Designing a nanobody against the toxin YoeB

YoeB is a bacterial endoribonuclease, the RNA-cutting half of a toxin–antitoxin pair. The site considered here takes in the strand at its N terminus and the helices that follow. The binder is a nanobody of 118 residues, numbered sequentially along the chain with no antibody numbering scheme.

The target sequence: MPKVLLSARAFNDFMYWAHNDRKILDKINALLNDIERNGVMNGIGKPERLKHEEGYSRRINDEHRMIYKMKGDVIAVKSCKGHYEDK

The starting nanobody: QVQLVETGGGLVQPGGSLKLSCAASGSISSIIFMGWYRQAPGKQRELVATMYGSSIIYSEDSVKGRFTISRDNAKNTVYLQMNSLKPEDTAVYYCNALIENGKVENYWGQGTQVTVSS

A model of the two together, with the target as the first chain:
């Protein structure tokens, strides 16, 4: 069972998806379970390491990504709405 | 409609434990989130922990291993096991559920007081 920590931005993104597109939120849940099961660089959503900061990304769909890092066994989500531009 | 009923609050010494329970009843199609917030005097309400699907979403304090959320889906009930309680955990603890019954709505319990004091 994934342990998840949300930033303030990520919490707002979760609530946005809960109210506006439940399928997106279901995809985010699938990504969280996949990270717990397969680690940060394997599995669904085209796992990638961020180039210029600590963390990883998973694609939610063509428009949106989940940006996160690991704090031990806790998945710390930074954001899960919009495009991330790796600097 | 939907009602949330909390139990398990009270007065406890530092280092003690409490287990909160929240049962949801009424006409429930789908529970999106179900969990716990708290509000200390003079502070903003803050997330403690909530469940979505198979994921447990924590605040920073709860991820230190002191608080554990669990649920019984058959009873639409969520629990918060609070261990190693500290004076700063003193707050009113609110059950919250985000529920879809045609539309997505937040439901709140009345709150249960948790007081950690010598």
């Amino acid at each position: 069972m994934p342990k998840v920590l949300l930033s303030a931005r990520a919490f707002n993104d979760f609530m946005y998806w809960a109210h506006n597109d439940r399928k997106i939120l279901d995809k985010i849940n699938a990504l969280l379970n996949d990270i717990e099961r397969n680690g940060v660089m394997n599995g669904i959503g085209k796992p990638e390491r961020l180039k210029h900061e600590e963390g990883y990304s998973r694609r939610i769909n063509d428009e949106h990504r989940m940006i996160y890092k690991m704090k031990g066994d806790v998945i710390a989500v930074k954001s899960c709405k919009g495009h991330y531009e790796d600097k | 409609q939907v009602q949330l009923v909390e139990t398990g609050g009270g007065l406890v010494q530092p280092g003690g434990s409490l287990k909160l329970s929240c049962a949801a009843s009424g006409s429930i199609s789908s529970i999106i989130f179900m969990g716990w917030y708290r509000q200390a005097p003079g502070k903003q309400r803050e997330l403690v922990a909530t469940m979505y699907g198979s994921s447990i979403i924590y605040s920073e304090d709860s991820v230190k291993g002191r608080f554990t959320i669990s649920r019984d889906n058959a009873k639409n009930t969520v629990y918060l096991q609070m261990n190693s309680l500290k004076p700063e955990d003193t707050a009113v603890y609110y059950c919250n559920a985000l529920i879809e019954n045609g539309k997505v709505e937040n439901y709140w319990g009345q709150g249960t007081q948790v007081t950690v004091s010598s």

All the structures and binding outcomes below are computed, and none has been measured. Each design is compared with the parent, the best design up to that point.

At the start, the binder's CDR2 pairs backbone to backbone with the target's Pro2 and Val4. Its CDR1 lies against the target's Phe14, Met15, Ala18 and Arg22, and its CDR3 reaches the target's His19 and Arg22.

The first design is Ile28→Val/Ser55→Asn/Asn106→Gln. The binder's Ile28 and Asn106 have no lasting contact with YoeB, while its Ser55 grazes the target's Pro2, Val4, Asn29 and Leu32. The combination is expected to hurt. The new Asn55 hydrogen-bonds to the target's Asn29, but neighboring binder residues lose their bonds to the target's Pro2, Leu25 and Asn33. That disruption may outweigh the gains.

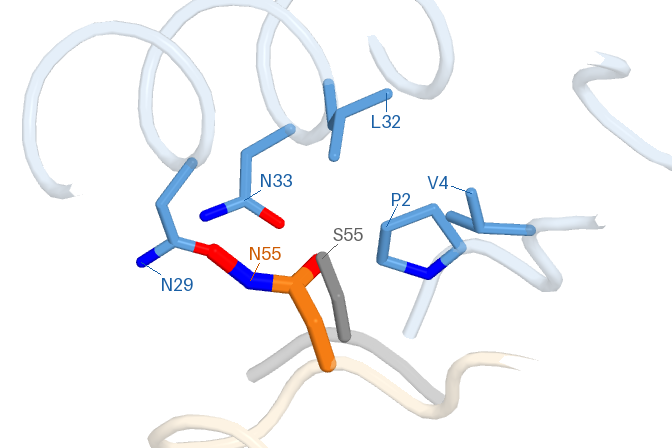
Ser55→Asn near the target's Pro2, Val4, Asn29 and Leu32, with the old side chain gray, the new one orange and target residues blue. Dashes in these pictures mark polar contacts in a single prediction; the text follows the consensus of the predictions, so the two can differ.

Next comes Tyr52→Phe/Glu100→Arg. The binder's Tyr52 rests on the target's Leu25 and Asn29 and hydrogen-bonds to the Leu25 backbone, while its Glu100 forms a salt bridge with the target's Arg22. The pair is expected to help and becomes the parent. Phe52 gives up the hydrogen bond but adds the target's Phe14 and Leu32, greasy partners that plausibly suit a plain ring. Arg100 bonds to the backbone of the target's Ala18 and lies against Arg22 despite their like charges. Either edit could be responsible.

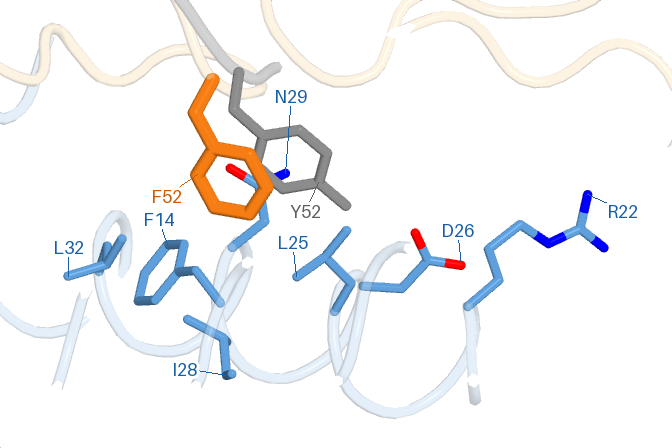
Tyr52→Phe among the target's Phe14, Leu25, Asn29 and Leu32.

In Gly53→Glu/Ile57→Leu/Tyr58→Ile, the binder's Gly53 starts out just brushing the target's Asn29. Its Ile57 sits on the target's Val4, Leu6 and Phe14, and its Tyr58 touches the target's Lys3 and pairs with the Val4 backbone. These edits are expected to hurt. The strand pairing slips, with Leu57 now bonding to the target's Pro2 and Val4, and Glu53 lands near the target's Asp26. Charge repulsion and the slip are both possible causes.

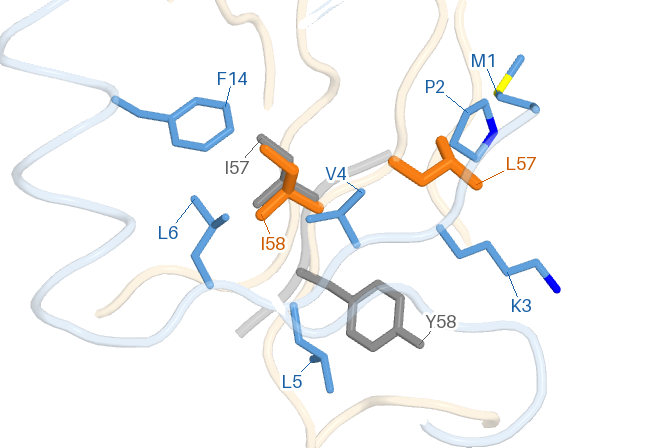
Ile57→Leu/Tyr58→Ile along the target's strand from Met1 to Leu6, with Phe14 nearby.

Ser55→Gln/Ile56→Val changes a binder serine that leans on the target's Pro2, and an isoleucine that touches the target's Met1 and pairs with Pro2 and Val4. It is expected to hurt badly. Gln55 reaches the target's Val4, Leu32 and Asn33, while Val56 keeps only the backbone link to Val4.

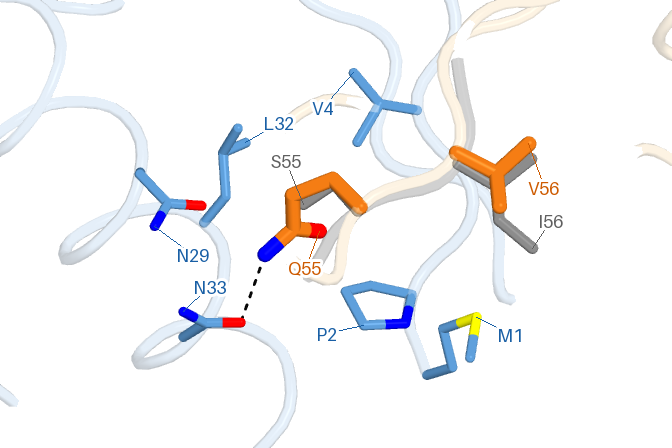
Ser55→Gln/Ile56→Val beside the target's Met1, Pro2, Val4, Leu32 and Asn33.

The following design makes Ser55→Gln alone, again replacing the serine next to the target's Pro2. This too is expected to hurt a great deal, so the glutamine is enough to cause a large loss. It leaves Pro2, lies on the target's Val4 and Leu32, and hydrogen-bonds to Asn33. Those contacts look favorable and do not explain the result, though so long a side chain may fit awkwardly here.

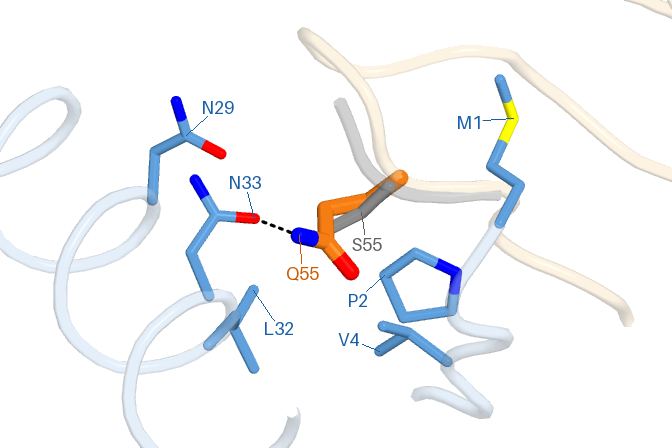
Ser55→Gln with the target's Pro2, Val4, Leu32 and Asn33.

Ser55→Ala/Tyr58→Lys/Val104→Leu alters binder residues that touch the target's Pro2, its Lys3 and Val4, and its His19, respectively. The set is expected to hurt severely. The nanobody adopts a different pose, with Ala55 out of steady contact, Lys58 bonding to the target's Asn12 and Leu104 on the target's Phe14, Leu25 and Asn29. Losing the strand pairing at position 58 may be part of the cost.

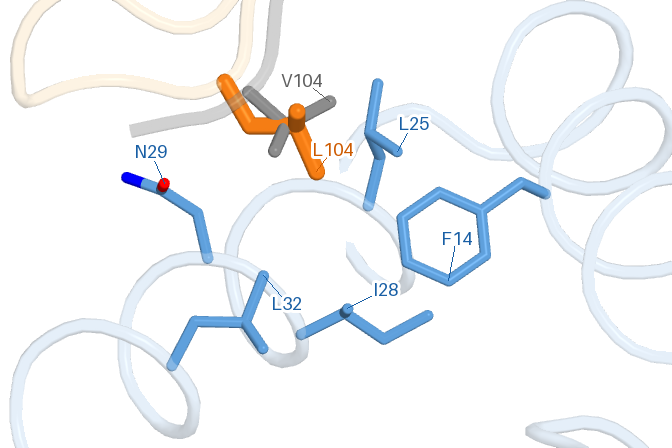
Val104→Leu near the target's Phe14, Leu25 and Asn29, with the old binder laid onto the new pose.

Phe52→Tyr/Ser55→Thr adds a hydroxyl to the binder ring that sits among the target's Phe14, Leu25, Asn29 and Leu32, and a methyl to the serine beside the target's Pro2. Together they are expected to hurt. Tyr52 hydrogen-bonds to the target's Arg22 and Asp26 but leaves Phe14 and Leu32, and Thr55 bonds to the target's Asn29. The new polar contacts seem a poor exchange for hydrophobic packing.

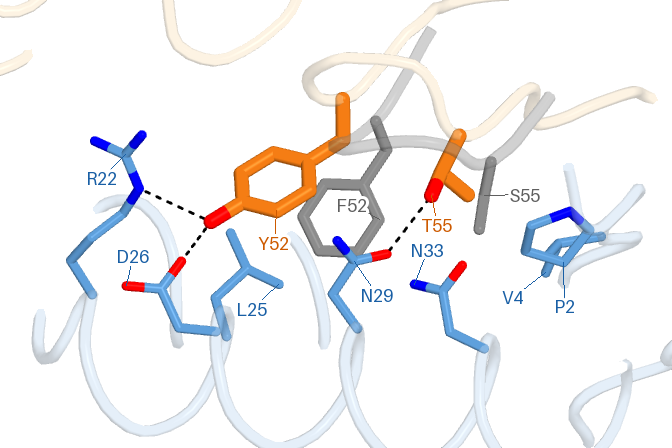
Phe52→Tyr/Ser55→Thr with the target's Pro2, Arg22, Leu25, Asp26 and Asn29.

Ile32→Val/Phe52→Val shrinks the same binder ring along with an isoleucine that rests on the target's Ala18. The change is expected to hurt sharply, and no reliable pose emerges. Valine may be too short to cover the patch that phenylalanine does, though the edit at position 32 could contribute.

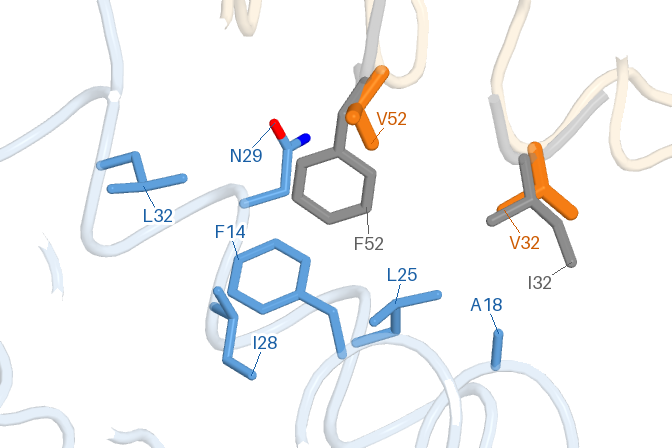
Ile32→Val/Phe52→Val laid onto the parent's pose, near the target's Phe14, Ala18, Leu25 and Leu32.

Ile57→Val trims a binder side chain that touches the target's Val4, Leu6 and Phe14. It is expected to make little difference, and the parent stays. Val57 retains only Leu6, which suggests that the other side-chain contacts matter little in this pose.

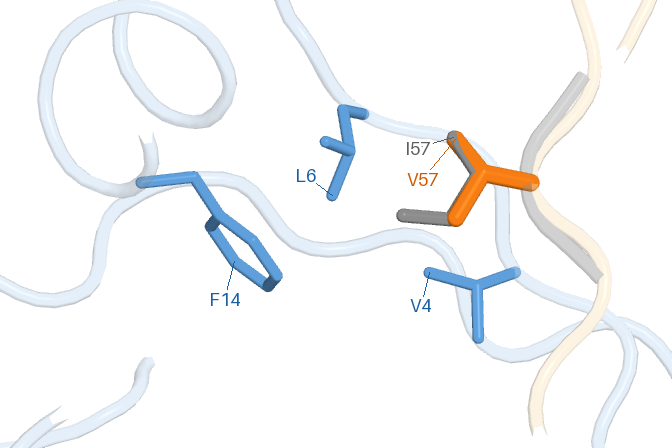
Ile57→Val beside the target's Val4, Leu6 and Phe14.

Met51→Ala/Ile57→Pro/Ser59→Lys replaces that isoleucine, a binder methionine lying on the target's Met1, and a serine that skims the target's Leu5. The trio is expected to hurt considerably and leaves the docking uncertain. Proline lacks a backbone NH and tends to distort strands, making it a reasonable but unproven suspect.

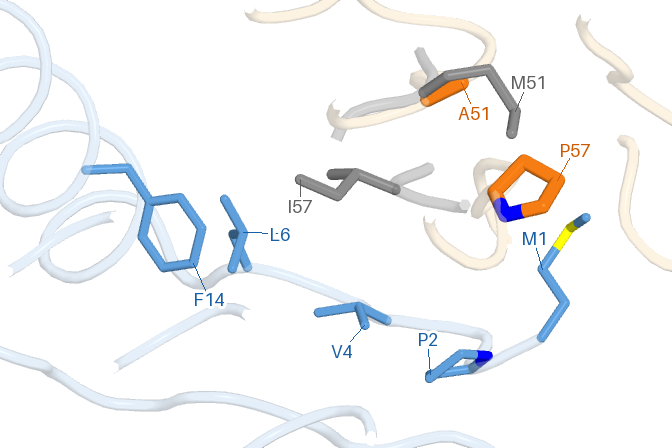
Met51→Ala/Ile57→Pro laid onto the parent's pose, by the target's Met1, Val4, Leu6 and Phe14.

Phe33→Lys swaps out a CDR1 ring that lies on the target's Phe14 and Met15. This single edit is expected to help, and it is carried forward. Lys33 lies along the target's Phe11 and Met15, and the pose shifts. The binder's Phe52 leaves the target's Leu25, Asn29 and Leu32 to sit among Leu6, Phe11, Phe14 and Met15, while the binder's Leu47 and Thr50 also meet Phe11.

The strands now pair in a new register, with the binder's Ser55 bonding to the target's Pro2 and Val4, and its Ile57 to Val4 and Leu6. Lysine forms no salt bridge, so the likely benefit is that a slimmer, flexible side chain makes room for this arrangement.

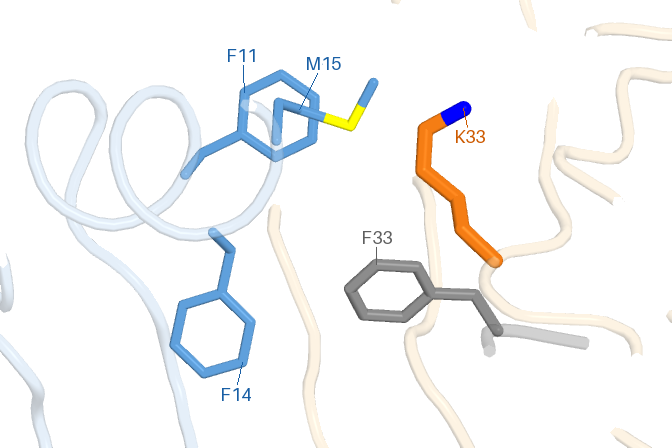
Phe33→Lys against the target's Phe11, Phe14 and Met15.

Val104→Pro changes the CDR3 residue touching the target's His19. It is expected to neither help nor hurt appreciably and is not kept. Proline makes the same contact, so a compact nonpolar side chain appears to be sufficient.

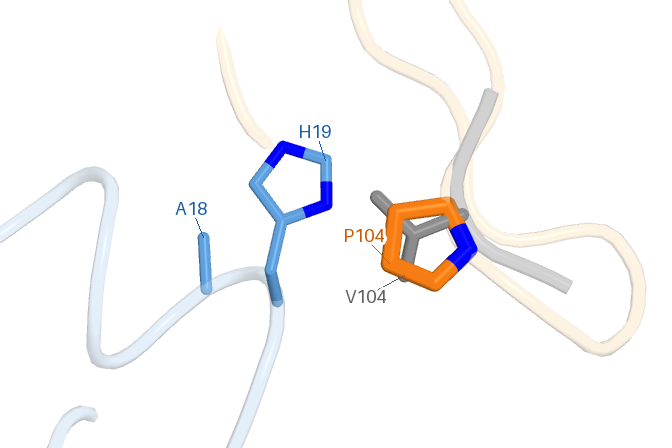
Val104→Pro next to the target's Ala18 and His19.

Next is Ile57→Ser/Tyr58→Pro/Arg100→Tyr. Besides pairing with the strand, the binder's Ile57 touches the target's Leu5. Its Tyr58 now covers the target's Leu6, Ser7, Ala8 and Phe11, and its Arg100 meets the target's Ala18 and Arg22. The design is expected to hurt greatly, and its placement cannot be trusted. Serine and proline probably undermine both the strand and its packing, though Tyr100 may share the blame.

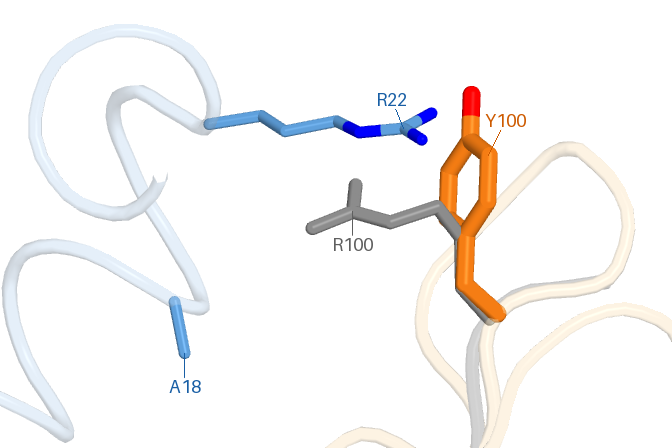
Arg100→Tyr laid onto the parent's pose, beside the target's Ala18 and Arg22.

Tyr58→Phe/Val104→Asp removes the hydroxyl from the binder ring over the target's Leu6 and Phe11, and puts a charge in place of the valine on the target's His19. This is expected to hurt. Phe58 keeps the tyrosine's contacts, whereas Asp104 leaves His19 and only grazes the target's Ala18. The binder's Leu98 also loses the target's Met15, and its Arg100 loses the bond to Ala18. That pattern hints that the aspartate unsettles CDR3.

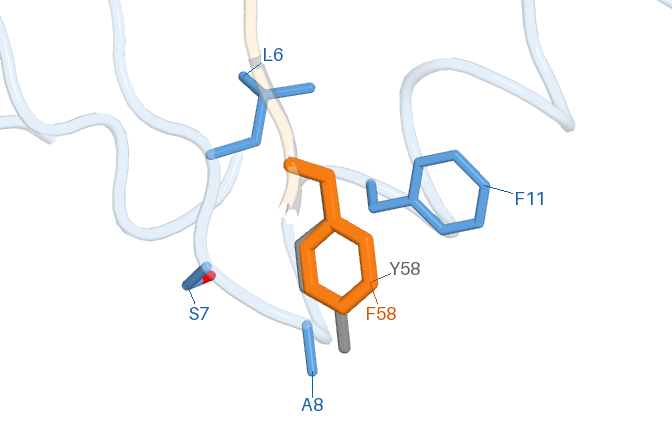
Tyr58→Phe over the target's Leu6, Ser7, Ala8 and Phe11.

Lys33→Arg/Tyr58→Phe/Arg100→Gly combines the same ring edit with changes to the binder's lysine on the target's Phe11 and Met15, and its arginine by the target's Ala18 and Arg22. Once more the edits are expected to hurt. Arg33 loses Phe11 and Gly100 scarcely reaches Arg22, although the binder's Gly102 and Val104 pick up that residue. Phe58 again keeps its contacts. The lost packing may be the cause, but a role for the missing hydroxyl cannot be excluded.

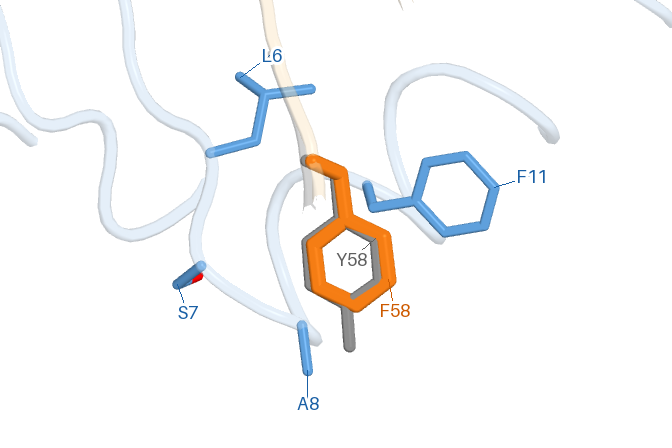
Tyr58→Phe with the target's Leu6, Ser7, Ala8 and Phe11.

Phe52→Tyr/Tyr58→Phe/Arg100→Trp changes both binder rings that touch the target's Leu6 and Phe11, plus the arginine against the target's Arg22. It is expected to hurt heavily, with no dependable pose. A hydroxyl at position 52 may sit badly in such oily surroundings, and tryptophan may be too bulky at position 100.

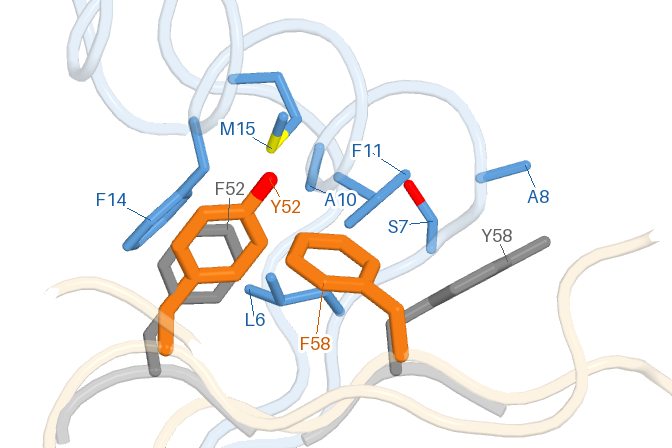
Phe52→Tyr/Tyr58→Phe laid onto the parent's pose, among the target's Leu6, Phe11, Phe14 and Met15.

In Ile56→Val/Tyr58→Glu, the binder's isoleucine starts on the target's Val4, Leu6 and Phe14, and its tyrosine spans Leu6 to Ala8 and Phe11. The pair is expected to hurt a lot, and the complex has no convincing arrangement. Shortening one side chain and charging the other plausibly strips away much of the hydrophobic contact.

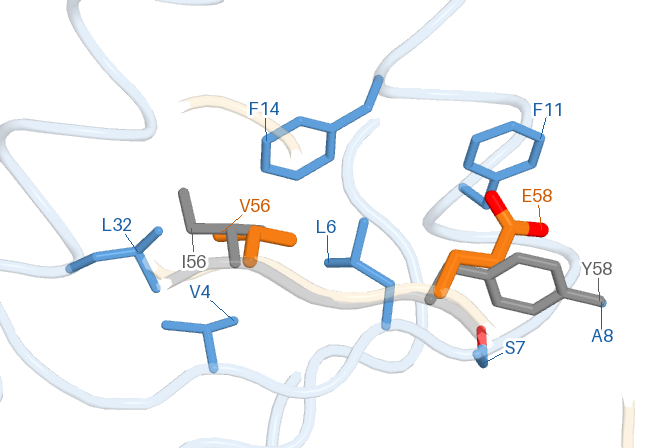
Ile56→Val/Tyr58→Glu laid onto the parent's pose, near the target's Val4, Leu6, Phe11 and Phe14.

Ser55→Asn/Arg100→Ser/Glu105→Arg edits the binder serine bonded to the backbone of the target's Pro2 and Val4, the arginine beside the target's Ala18 and Arg22, and a glutamate with no steady contact. The combination is expected to help and becomes the parent. Asn55 preserves those backbone bonds and adds packing on the target's Met1. Ser100 hydrogen-bonds to Arg22 without a like charge, the binder's Ile32 regains contact with Arg22, and Arg105 stays clear of the interface. No edit can be credited alone. Asn55 also appeared in the first design, where position 55 had different neighbors, so its value may depend on the pose.

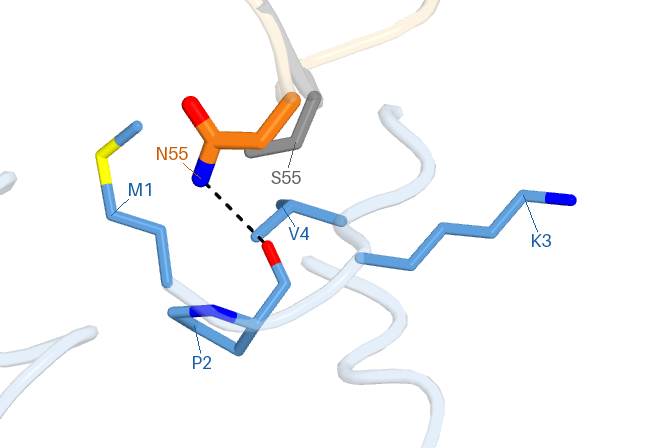
Ser55→Asn beside the target's Met1, Pro2, Lys3 and Val4.

That design is the best overall. It differs from the start by Phe33→Lys/Tyr52→Phe/Ser55→Asn/Glu100→Ser/Glu105→Arg, has a confidently modelled interface, and is predicted to bind far better.

The final nanobody: QVQLVETGGGLVQPGGSLKLSCAASGSISSIIKMGWYRQAPGKQRELVATMFGSNIIYSEDSVKGRFTISRDNAKNTVYLQMNSLKPEDTAVYYCNALISNGKVRNYWGQGTQVTVSS

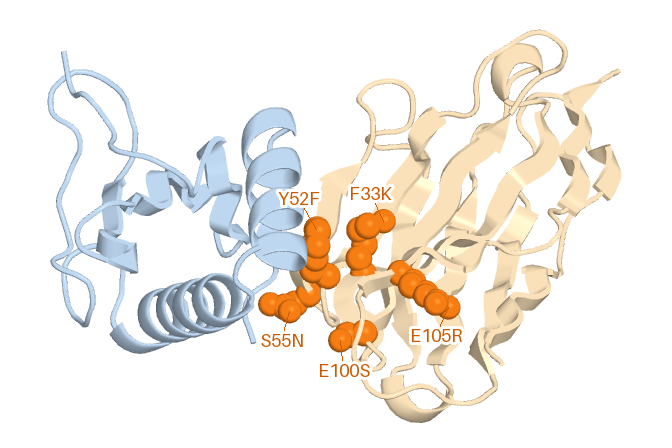
The whole final complex, with the target pale blue, the binder pale orange and side chains that differ from the start shown as orange spheres.

On this face of YoeB, the predictions favor a binder that pairs with the N-terminal strand and covers the hydrophobic patch beside it. Binder positions 55 and 57 supply backbone bonds to the target's Pro2, Val4 and Leu6, with asparagine and isoleucine in the best design. The binder's Ile56, Phe52 and Tyr58 supply nonpolar bulk against the target's Val4, Leu6, Phe11, Phe14 and Met15. At binder position 33, lysine is favored over phenylalanine, the only gain traced to a single edit. The target's Arg22 is met by small hydrogen-bonding residues, the binder's Ser30 and Ser100.

The predictions argue against glutamine at binder position 55, at least in the earlier pose. On weaker evidence from combined edits, they also disfavor proline at 57 or 58, a charge at 58, valine or tyrosine at 52, large aromatics at 100 and aspartate at 104.